Mutating a minibinder against a DUF4440 domain-containing protein

The target is a DUF4440 domain-containing protein from Bacteroidota.

Target sequence: MRFVLYLILLTAPLTALRAQQPETAIKALLEQQIKGWNQGNLETFMQTYWQSDSLVFIGKHGPTYGWQKTLDRYKQSYPDTAAMGKLNFNLLEIRPLSSEVYFVVGKWHLQRTAGDMEGHFTLIIKKIKGAWKIIADHSS

Starting binder sequence: MSSSLAELLRSYDPEAFIKFYRENTADDDDIDDEDLRSKYAFLRVLYDVMEEDDDDDGSQFAKNLAYIFNAVARDS

This is the structural model for those sequences.
């Protein structure tokens, strides 16, 4: 018993941070997404999404189902780095729905030479095979 | 009831959802049925995820569902 407590205490800071801070992991996921976008790399941006035919992305033209179709739509809408601009988020709410499911509300902003764009998003983010992934995205 | 959002989502019936939405929003706003089907698609994912993650407090599930319904409605 005492030896188990010492081992747990010696490793607790790292384990506790990883186990007790899903919000930190959610923020890190969204920062990774921003970084991929700002490097002009839609493939890296898309790695934050669930790589599945079951992914749901809802944009201005309605739902797109599946990771590959979503990537293809982004490539059509943002054909070069000038169109992509520079992305930033303002996170308004990060809400746990369970230990492995989060709901996020935020605002996005694109800084672009041709004129800035902005809108809102809502996300469902789930831990899948040990990694947090966006499984549904409703962007206006 | 009976008119609960969870029961409507369980039925896999987007037309019943549209009817529920229009009966439970107080105005004649211009949101079209296609936008409502998009909201339905998002809420279906939430329903499936929450049903699958059965740490069973039906009260908390209903509260989360209602909260997210209102958040998605505000973004129209």
């Amino acid at each position: 018993m005492r030896f188990v407590l010492y081992l747990i205490l010696l490793t607790a800071p790292l384990t506790a941070l990883r186990a007790q801070q899903p919000e930190t992991a959610i923020k890190a996921l969204l920062e990774q997404q921003i970084k991929g976008w700002n490097q002009g790399n839609l493939e890296t941006f898309m790695q934050t999404y669930w790589q599945s035919d079951s992914l749901v992305f809802i944009g201005k033209h309605g739902p797109t189902y599946g990771w590959q179709k979503t990537l293809d739509r982004y490539k059509q809408s943002y054909p070069d780095t000038a169109a992509m601009g520079k992305l930033n988020f303002n996170l308004l709410e990060i809400r746990p729905l369970s230990s492995e499911v989060y709901f996020v509300v935020g605002k996005w902003h694109l800084q672009r030479t041709a004129g800035d764009m902005e809108g809102h998003f809502t996300l469902i983010i789930k831990k899948i095979k040990g990694a947090w992934k966006i499984i549904a995205d409703h962007s206006s | 009831m009976s008119s609960s959002l969870a029961e409507l989502l369980r039925s896999y019936d987007p037309e019943a959802f549209i009817k529920f939405y229009r009966e439970n929003t107080a105005d004649d706003d211009d949101i079209d049925d296609e936008d409502l089907r998009s909201k339905y698609a998002f809420l279906r994912v939430l329903y499936d995820v929450m049903e699958e993650d059965d740490d069973d407090d039906g009260s908390q599930f209903a509260k989360n569902l209602a909260y997210i319904f209102n958040a998605v409605a505000r973004d129209s």

All structures and outcomes here are computed, so every verdict on binding rests on a predicted interface score and not on experiment.

1. The binder mutation D56L is far superior to the starting design by the score. The loop aspartate has no steady partner, whereas leucine rests against the target's S98. The binder also gains contacts from L46 to target I124 and from V49 to target I135, plus a hydrogen bond from D55 to target S99, while M50 leaves target L97. Replacing an unpaired charge with a hydrophobic group plausibly helps seat the loop. This design becomes the template, the running best on which trials are built.

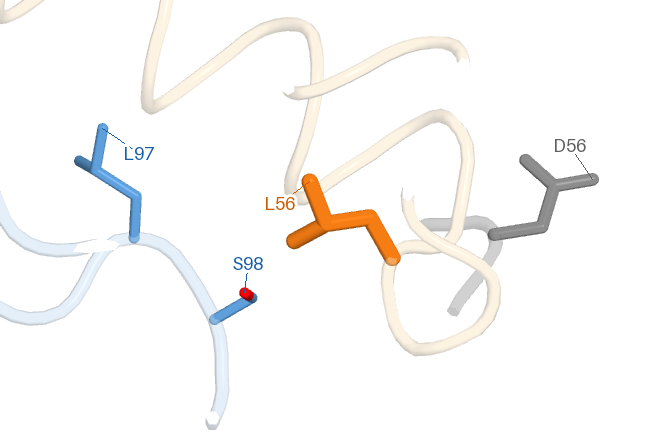
D56L beside target L97 and S98, with the old side chain gray, the new one orange and target residues blue. Throughout, dashed lines are the polar contacts of just the one model drawn; the description keeps to bonds found in a majority of the models.

2. A71Q, in the binder's fourth helix, is inferior to the template by the score. Glutamine lies against the target's F103 as alanine does, but its amide finds no hydrogen-bond partner, which may make it costly to accommodate. Binder A41 picks up target P63, while binder V49 loses target I135. The template is kept.

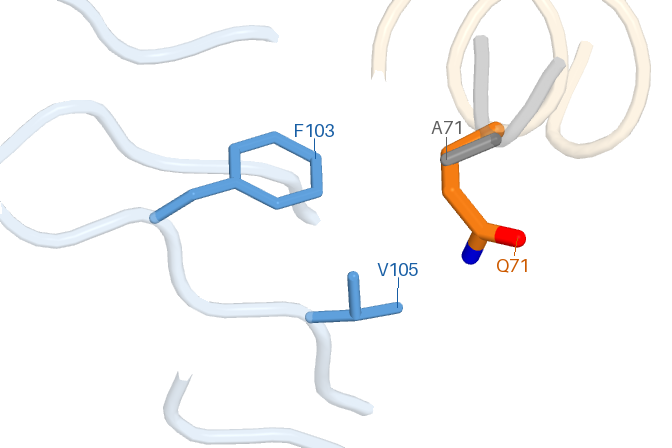
A71Q with target F103 and V105.

3. With L56T, the binder scores as inferior. Threonine only grazes the target's S98, and binder N64 loses its hydrogen bond to the backbone of target L97. New packing from binder M50 onto target L97 and V101 does not compensate. Like the original aspartate, threonine is probably too short and polar to replace leucine.

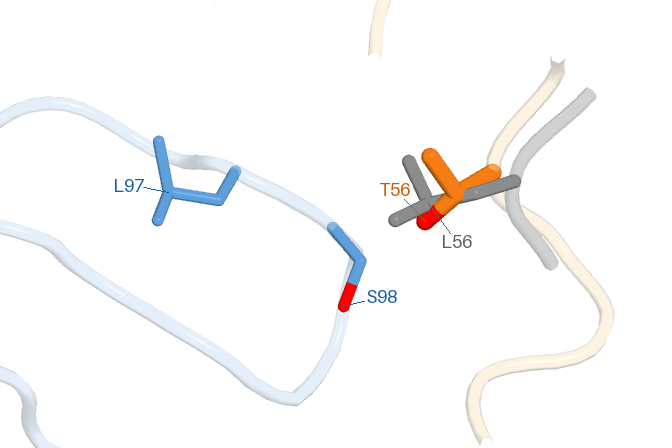
L56T with target L97 and S98.

4. D53E yields an inferior score. Both acids hydrogen-bond from the binder's loop to the target's S98, and glutamate also packs against S98 and V101. However, binder L56 leaves S98, binder V49 leaves target I135, and the hydrogen bond from binder N64 disappears. The extra methylene seems to win local contact at its neighbors' expense.

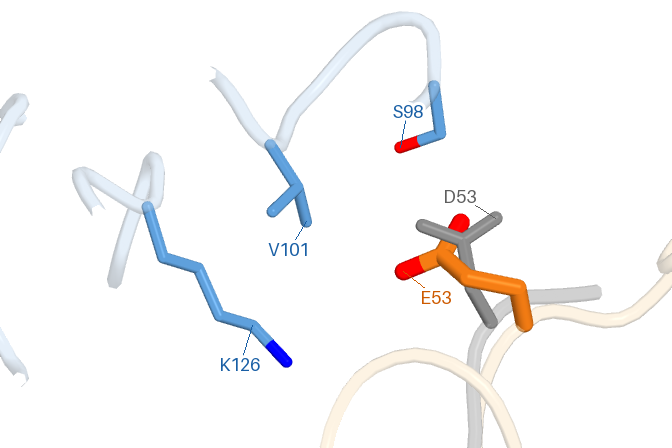
D53E with target S98, V101 and K126.

5. The score rates V45W far inferior. In the template, this valine on the binder's third helix nestles among the target's V56, I124, I135 and A136. The tryptophan variant cannot be placed reliably, so its contacts are unknown. A likely explanation is that a hydrophobic site suited to valine has no room for an indole.

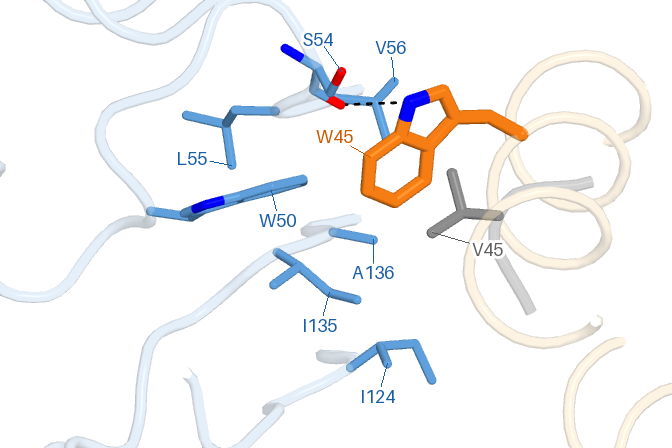
V45W amid target W50, S54, L55, V56, I124, I135 and A136.

6. V49Q is far inferior by the score. The binder's valine packs against the target's V101 and I135. Glutamine keeps I135 and hydrogen-bonds to target K126, but gives up V101, and binder N64 loses its hydrogen bond. The new polar interaction appears to be a poor exchange for a compact hydrophobic fit.

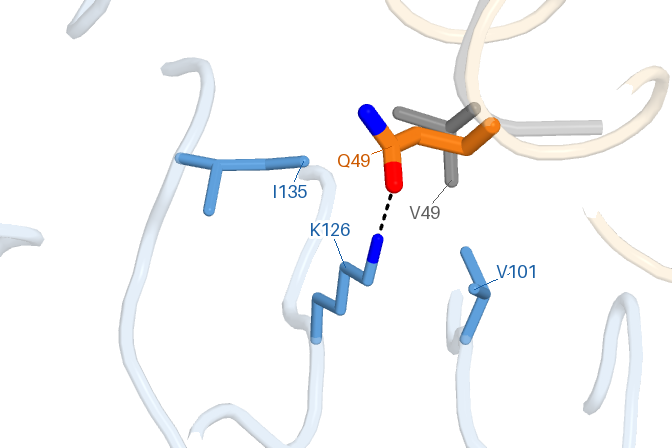
V49Q with target V101, K126 and I135.

7. For I68F, the score is far inferior to the template's. Isoleucine, on the binder's fourth helix, lies against the target's L97 and F103, and phenylalanine extends this contact to R95. Meanwhile binder V49 loses target I135, binder L56 loses target S98, and binder N64 loses its hydrogen bond. Such scattered losses suggest that the ring shifts the binder out of position.

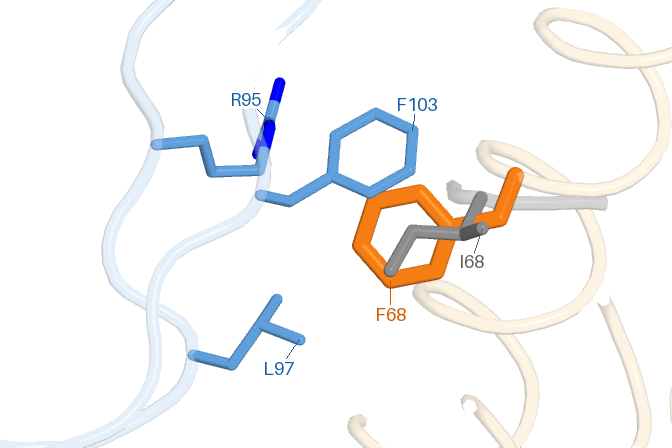
I68F with target R95, L97 and F103.

8. V49M comes out far inferior by the score. No dependable pose emerges to compare with valine's packing on the target's V101 and I135. Methionine is hydrophobic but, like glutamine, long and flexible. Taken together, the two substitutions suggest that a short, branched shape matters here as well as nonpolar character.

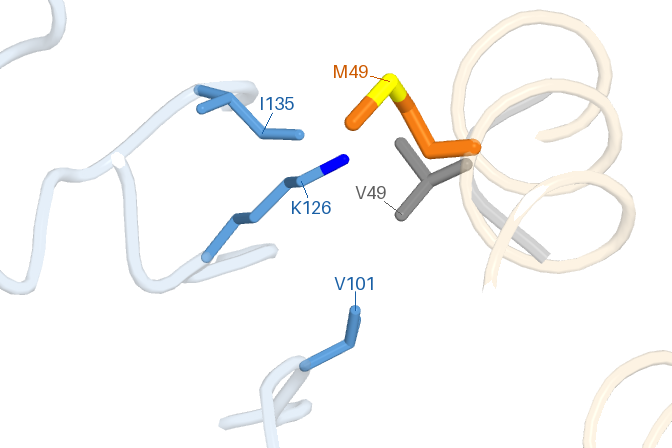
V49M, laid onto the template's pose, with target V101, K126 and I135.

9. F42V leaves the binder far inferior by the score. The phenylalanine in its third helix spans the target's I58, F103, T122, L123, I124, A136 and H138, whereas valine merely brushes I58, I124 and H138. Binder S38 and V72 pick up target I58 and H138, respectively, but apparently cannot replace a ring that covers so many strand residues.

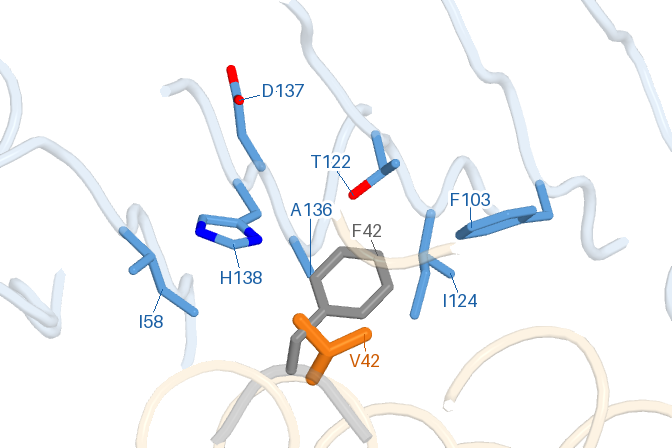
F42V amid target I58, F103, T122, I124, A136, D137 and H138.

10. By the score, K39Q is inferior. Lysine and glutamine both make only glancing contact from the binder's third helix to the target's H138, and nothing else changes at the interface. The contacts do not explain this result.

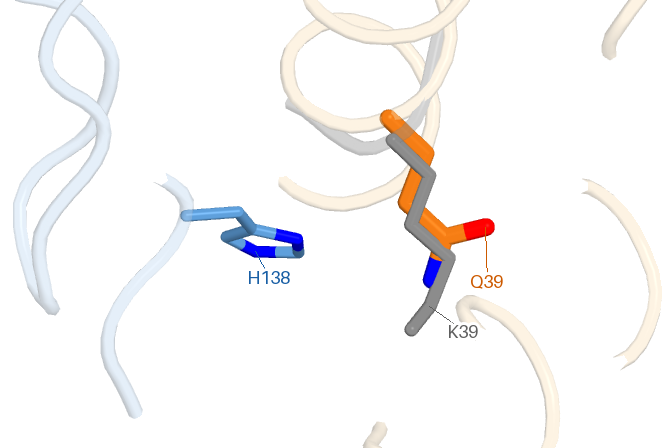
K39Q beside target H138.

11. I68W scores as far inferior. Tryptophan retains isoleucine's contact with the target's F103 but loses L97. Binder A71 also leaves F103, binder V49 leaves target I135, and binder N64 loses its hydrogen bond, while binder V72 and D75 reach target T122 and H120, respectively. As with phenylalanine, a bulky ring seems to displace the helix.

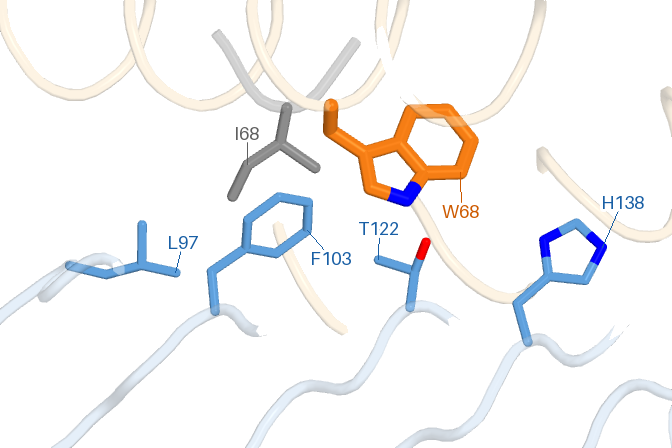
I68W with target L97, F103, T122 and H138.

12. K39T is about level with the template by the score. Threonine gives up lysine's faint contact with the target's H138. Elsewhere, gains by binder A41 and V72 accompany losses by binder V49, L56 and N64. Lysine's charge thus seems dispensable, though why threonine fares better than glutamine is unclear. The mutation is not carried forward.

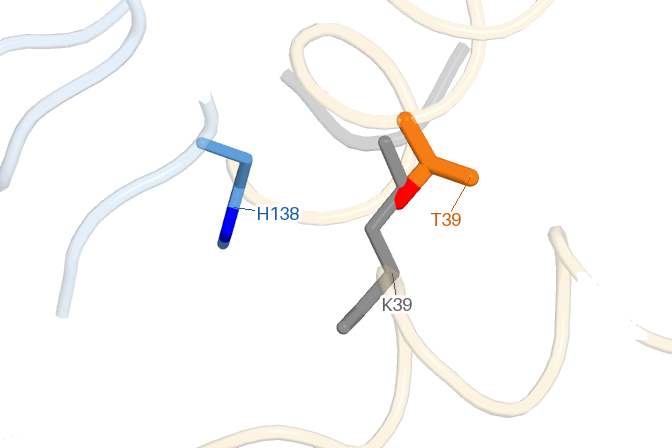
K39T beside target H138.

13. The score for Y67L is far inferior. The binder's tyrosine, on the fourth helix, hydrogen-bonds to the target's E93 and packs against E93, R95 and F103. Leucine retains only R95. It lacks both the hydroxyl and the broad aromatic face, and this trial cannot separate their contributions.

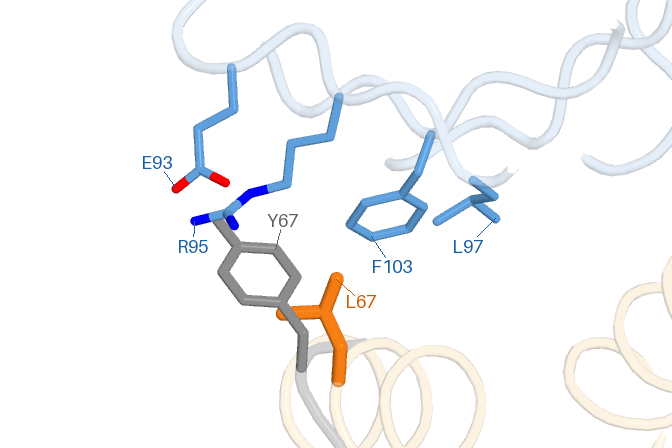
Y67L with target E93, R95, L97 and F103.

14. D75Y is superior by the score. Near the end of the binder's fourth helix, aspartate scarcely reaches the target's S140, whereas tyrosine settles against V105 and H120. The ring probably adds useful buried surface, outweighing the contact that binder F42 loses with target I58. The design carrying D56L and D75Y becomes the template.

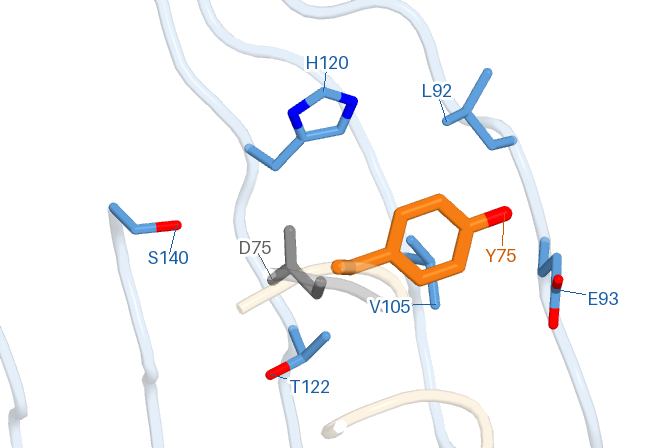
D75Y with target L92, E93, V105, H120, T122 and S140.

15. On the new template, F42V scores as far inferior. Phenylalanine's broad contact again shrinks to light touches on the target's I58, I124 and H138. Binder L46 also loses target I124, and binder L56 loses target S98. Gains by binder S38, M50 and V72 fall short, reinforcing the inference that F42 is an anchor.

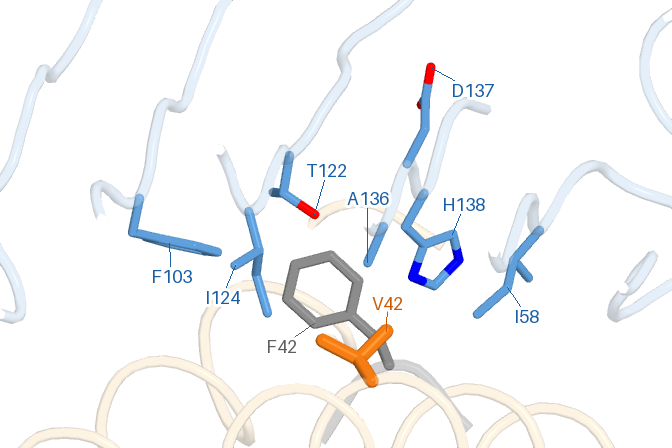
F42V amid target I58, F103, T122, I124, A136, D137 and H138.

16. Y67F proves inferior by the score. Phenylalanine packs against the target's E93, R95 and F103, but cannot form tyrosine's hydrogen bond to E93. The setback is milder than with leucine on the earlier template, suggesting that ring and hydroxyl each contribute to predicted binding.

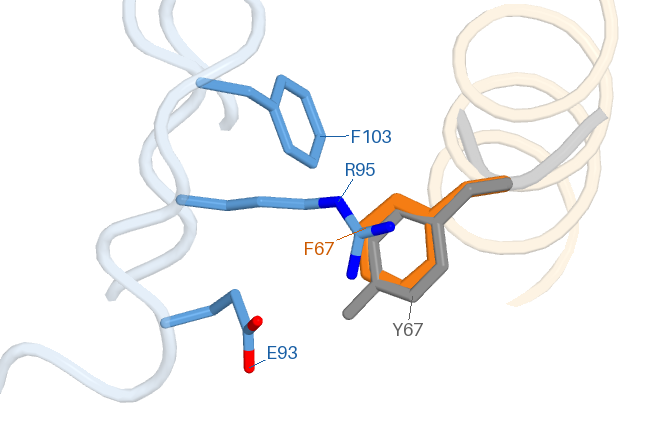
Y67F with target E93, R95 and F103.

17. Applied to this template, D53E receives an inferior score. Glutamate again preserves the hydrogen bond to the target's S98 and adds packing on S98 and V101, and binder F42 gains target I58 and D137. Yet binder L56 once more loses S98. The recurrence suggests that the longer acid competes with leucine for the same surface.

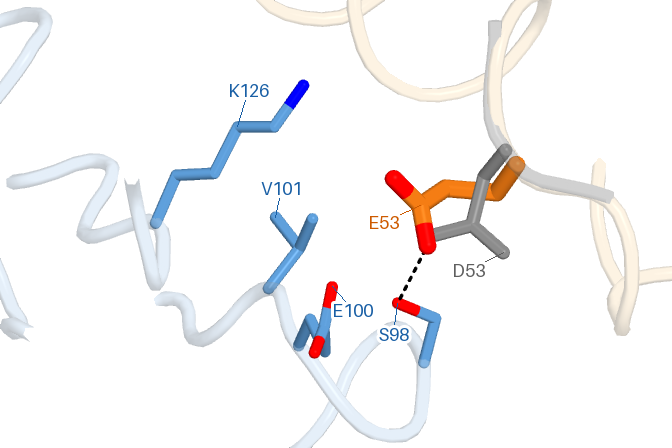
D53E with target S98, E100, V101 and K126.

18. The score ranks I68L as inferior. Leucine meets the target's L97 and F103 just as isoleucine does, and binder F42 and M50 even gain contacts, so the pattern of partners does not explain the decline. Since both aromatic replacements fare worse still, the site may be sensitive to branching as well as size.

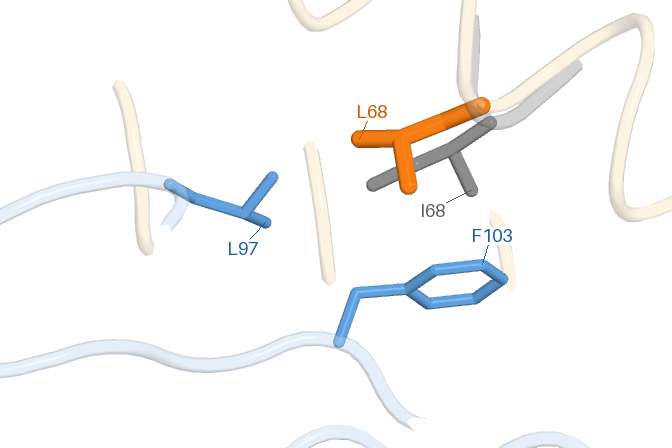
I68L with target L97 and F103.

19. With Y75 in place, A71Q is superior by the score. Glutamine keeps alanine's contact with the target's F103 and now hydrogen-bonds to target E93, although binder Y67 loses F103. The same mutation is inferior in trial 2, where that bond is absent and the template differs only in having D75. Tyrosine may position the helix so that the amide can reach its partner. The mutation is retained.

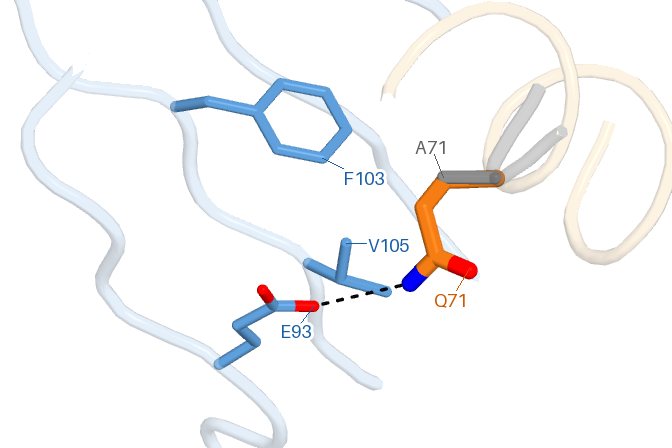
A71Q with target E93, F103 and V105.

The best design combines D56L, D75Y and A71Q. It is far superior to the start by the score, and its interface is predicted with confidence.

Final binder sequence: MSSSLAELLRSYDPEAFIKFYRENTADDDDIDDEDLRSKYAFLRVLYDVMEEDDDLDGSQFAKNLAYIFNQVARYS

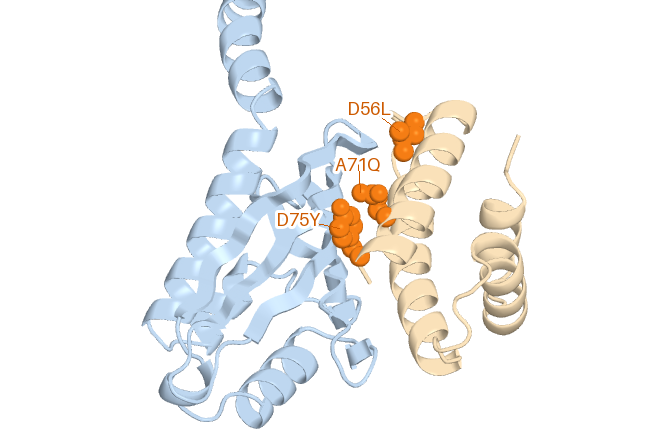
The final complex, with the target pale blue, the binder pale orange and side chains that differ from the start as orange spheres.

The predictions favor a binder that covers the target's strands with closely fitted hydrophobic side chains. On the binder's third helix, position 42 needs a broad ring such as phenylalanine against target F103, T122, L123, I124, A136 and H138. Positions 45 and 49 favor compact valines, the former against target V56, I124, I135 and A136, the latter against V101 and I135. In the binder's loop, a short aspartate at 53 and a leucine at 56 share target S98.

On the binder's fourth helix, the predictions favor isoleucine at 68 against target L97 and F103, tyrosine at 67 to hydrogen-bond with target E93, and tyrosine at 75 against target L92, V105 and H120. Glutamine at 71 is favored only alongside Y75. The modelled interface also includes a salt bridge from binder E52 to target K126 and a hydrogen bond from binder N64 to the backbone of target L97, though neither binder residue is tested by mutation.

The changes to avoid, according to the predictions, are shrinking binder position 42, enlarging 45, 49 or 68, lengthening 53, putting a short polar residue at 56, and removing the ring or hydroxyl at 67. An added contact is not enough when the surrounding fit suffers.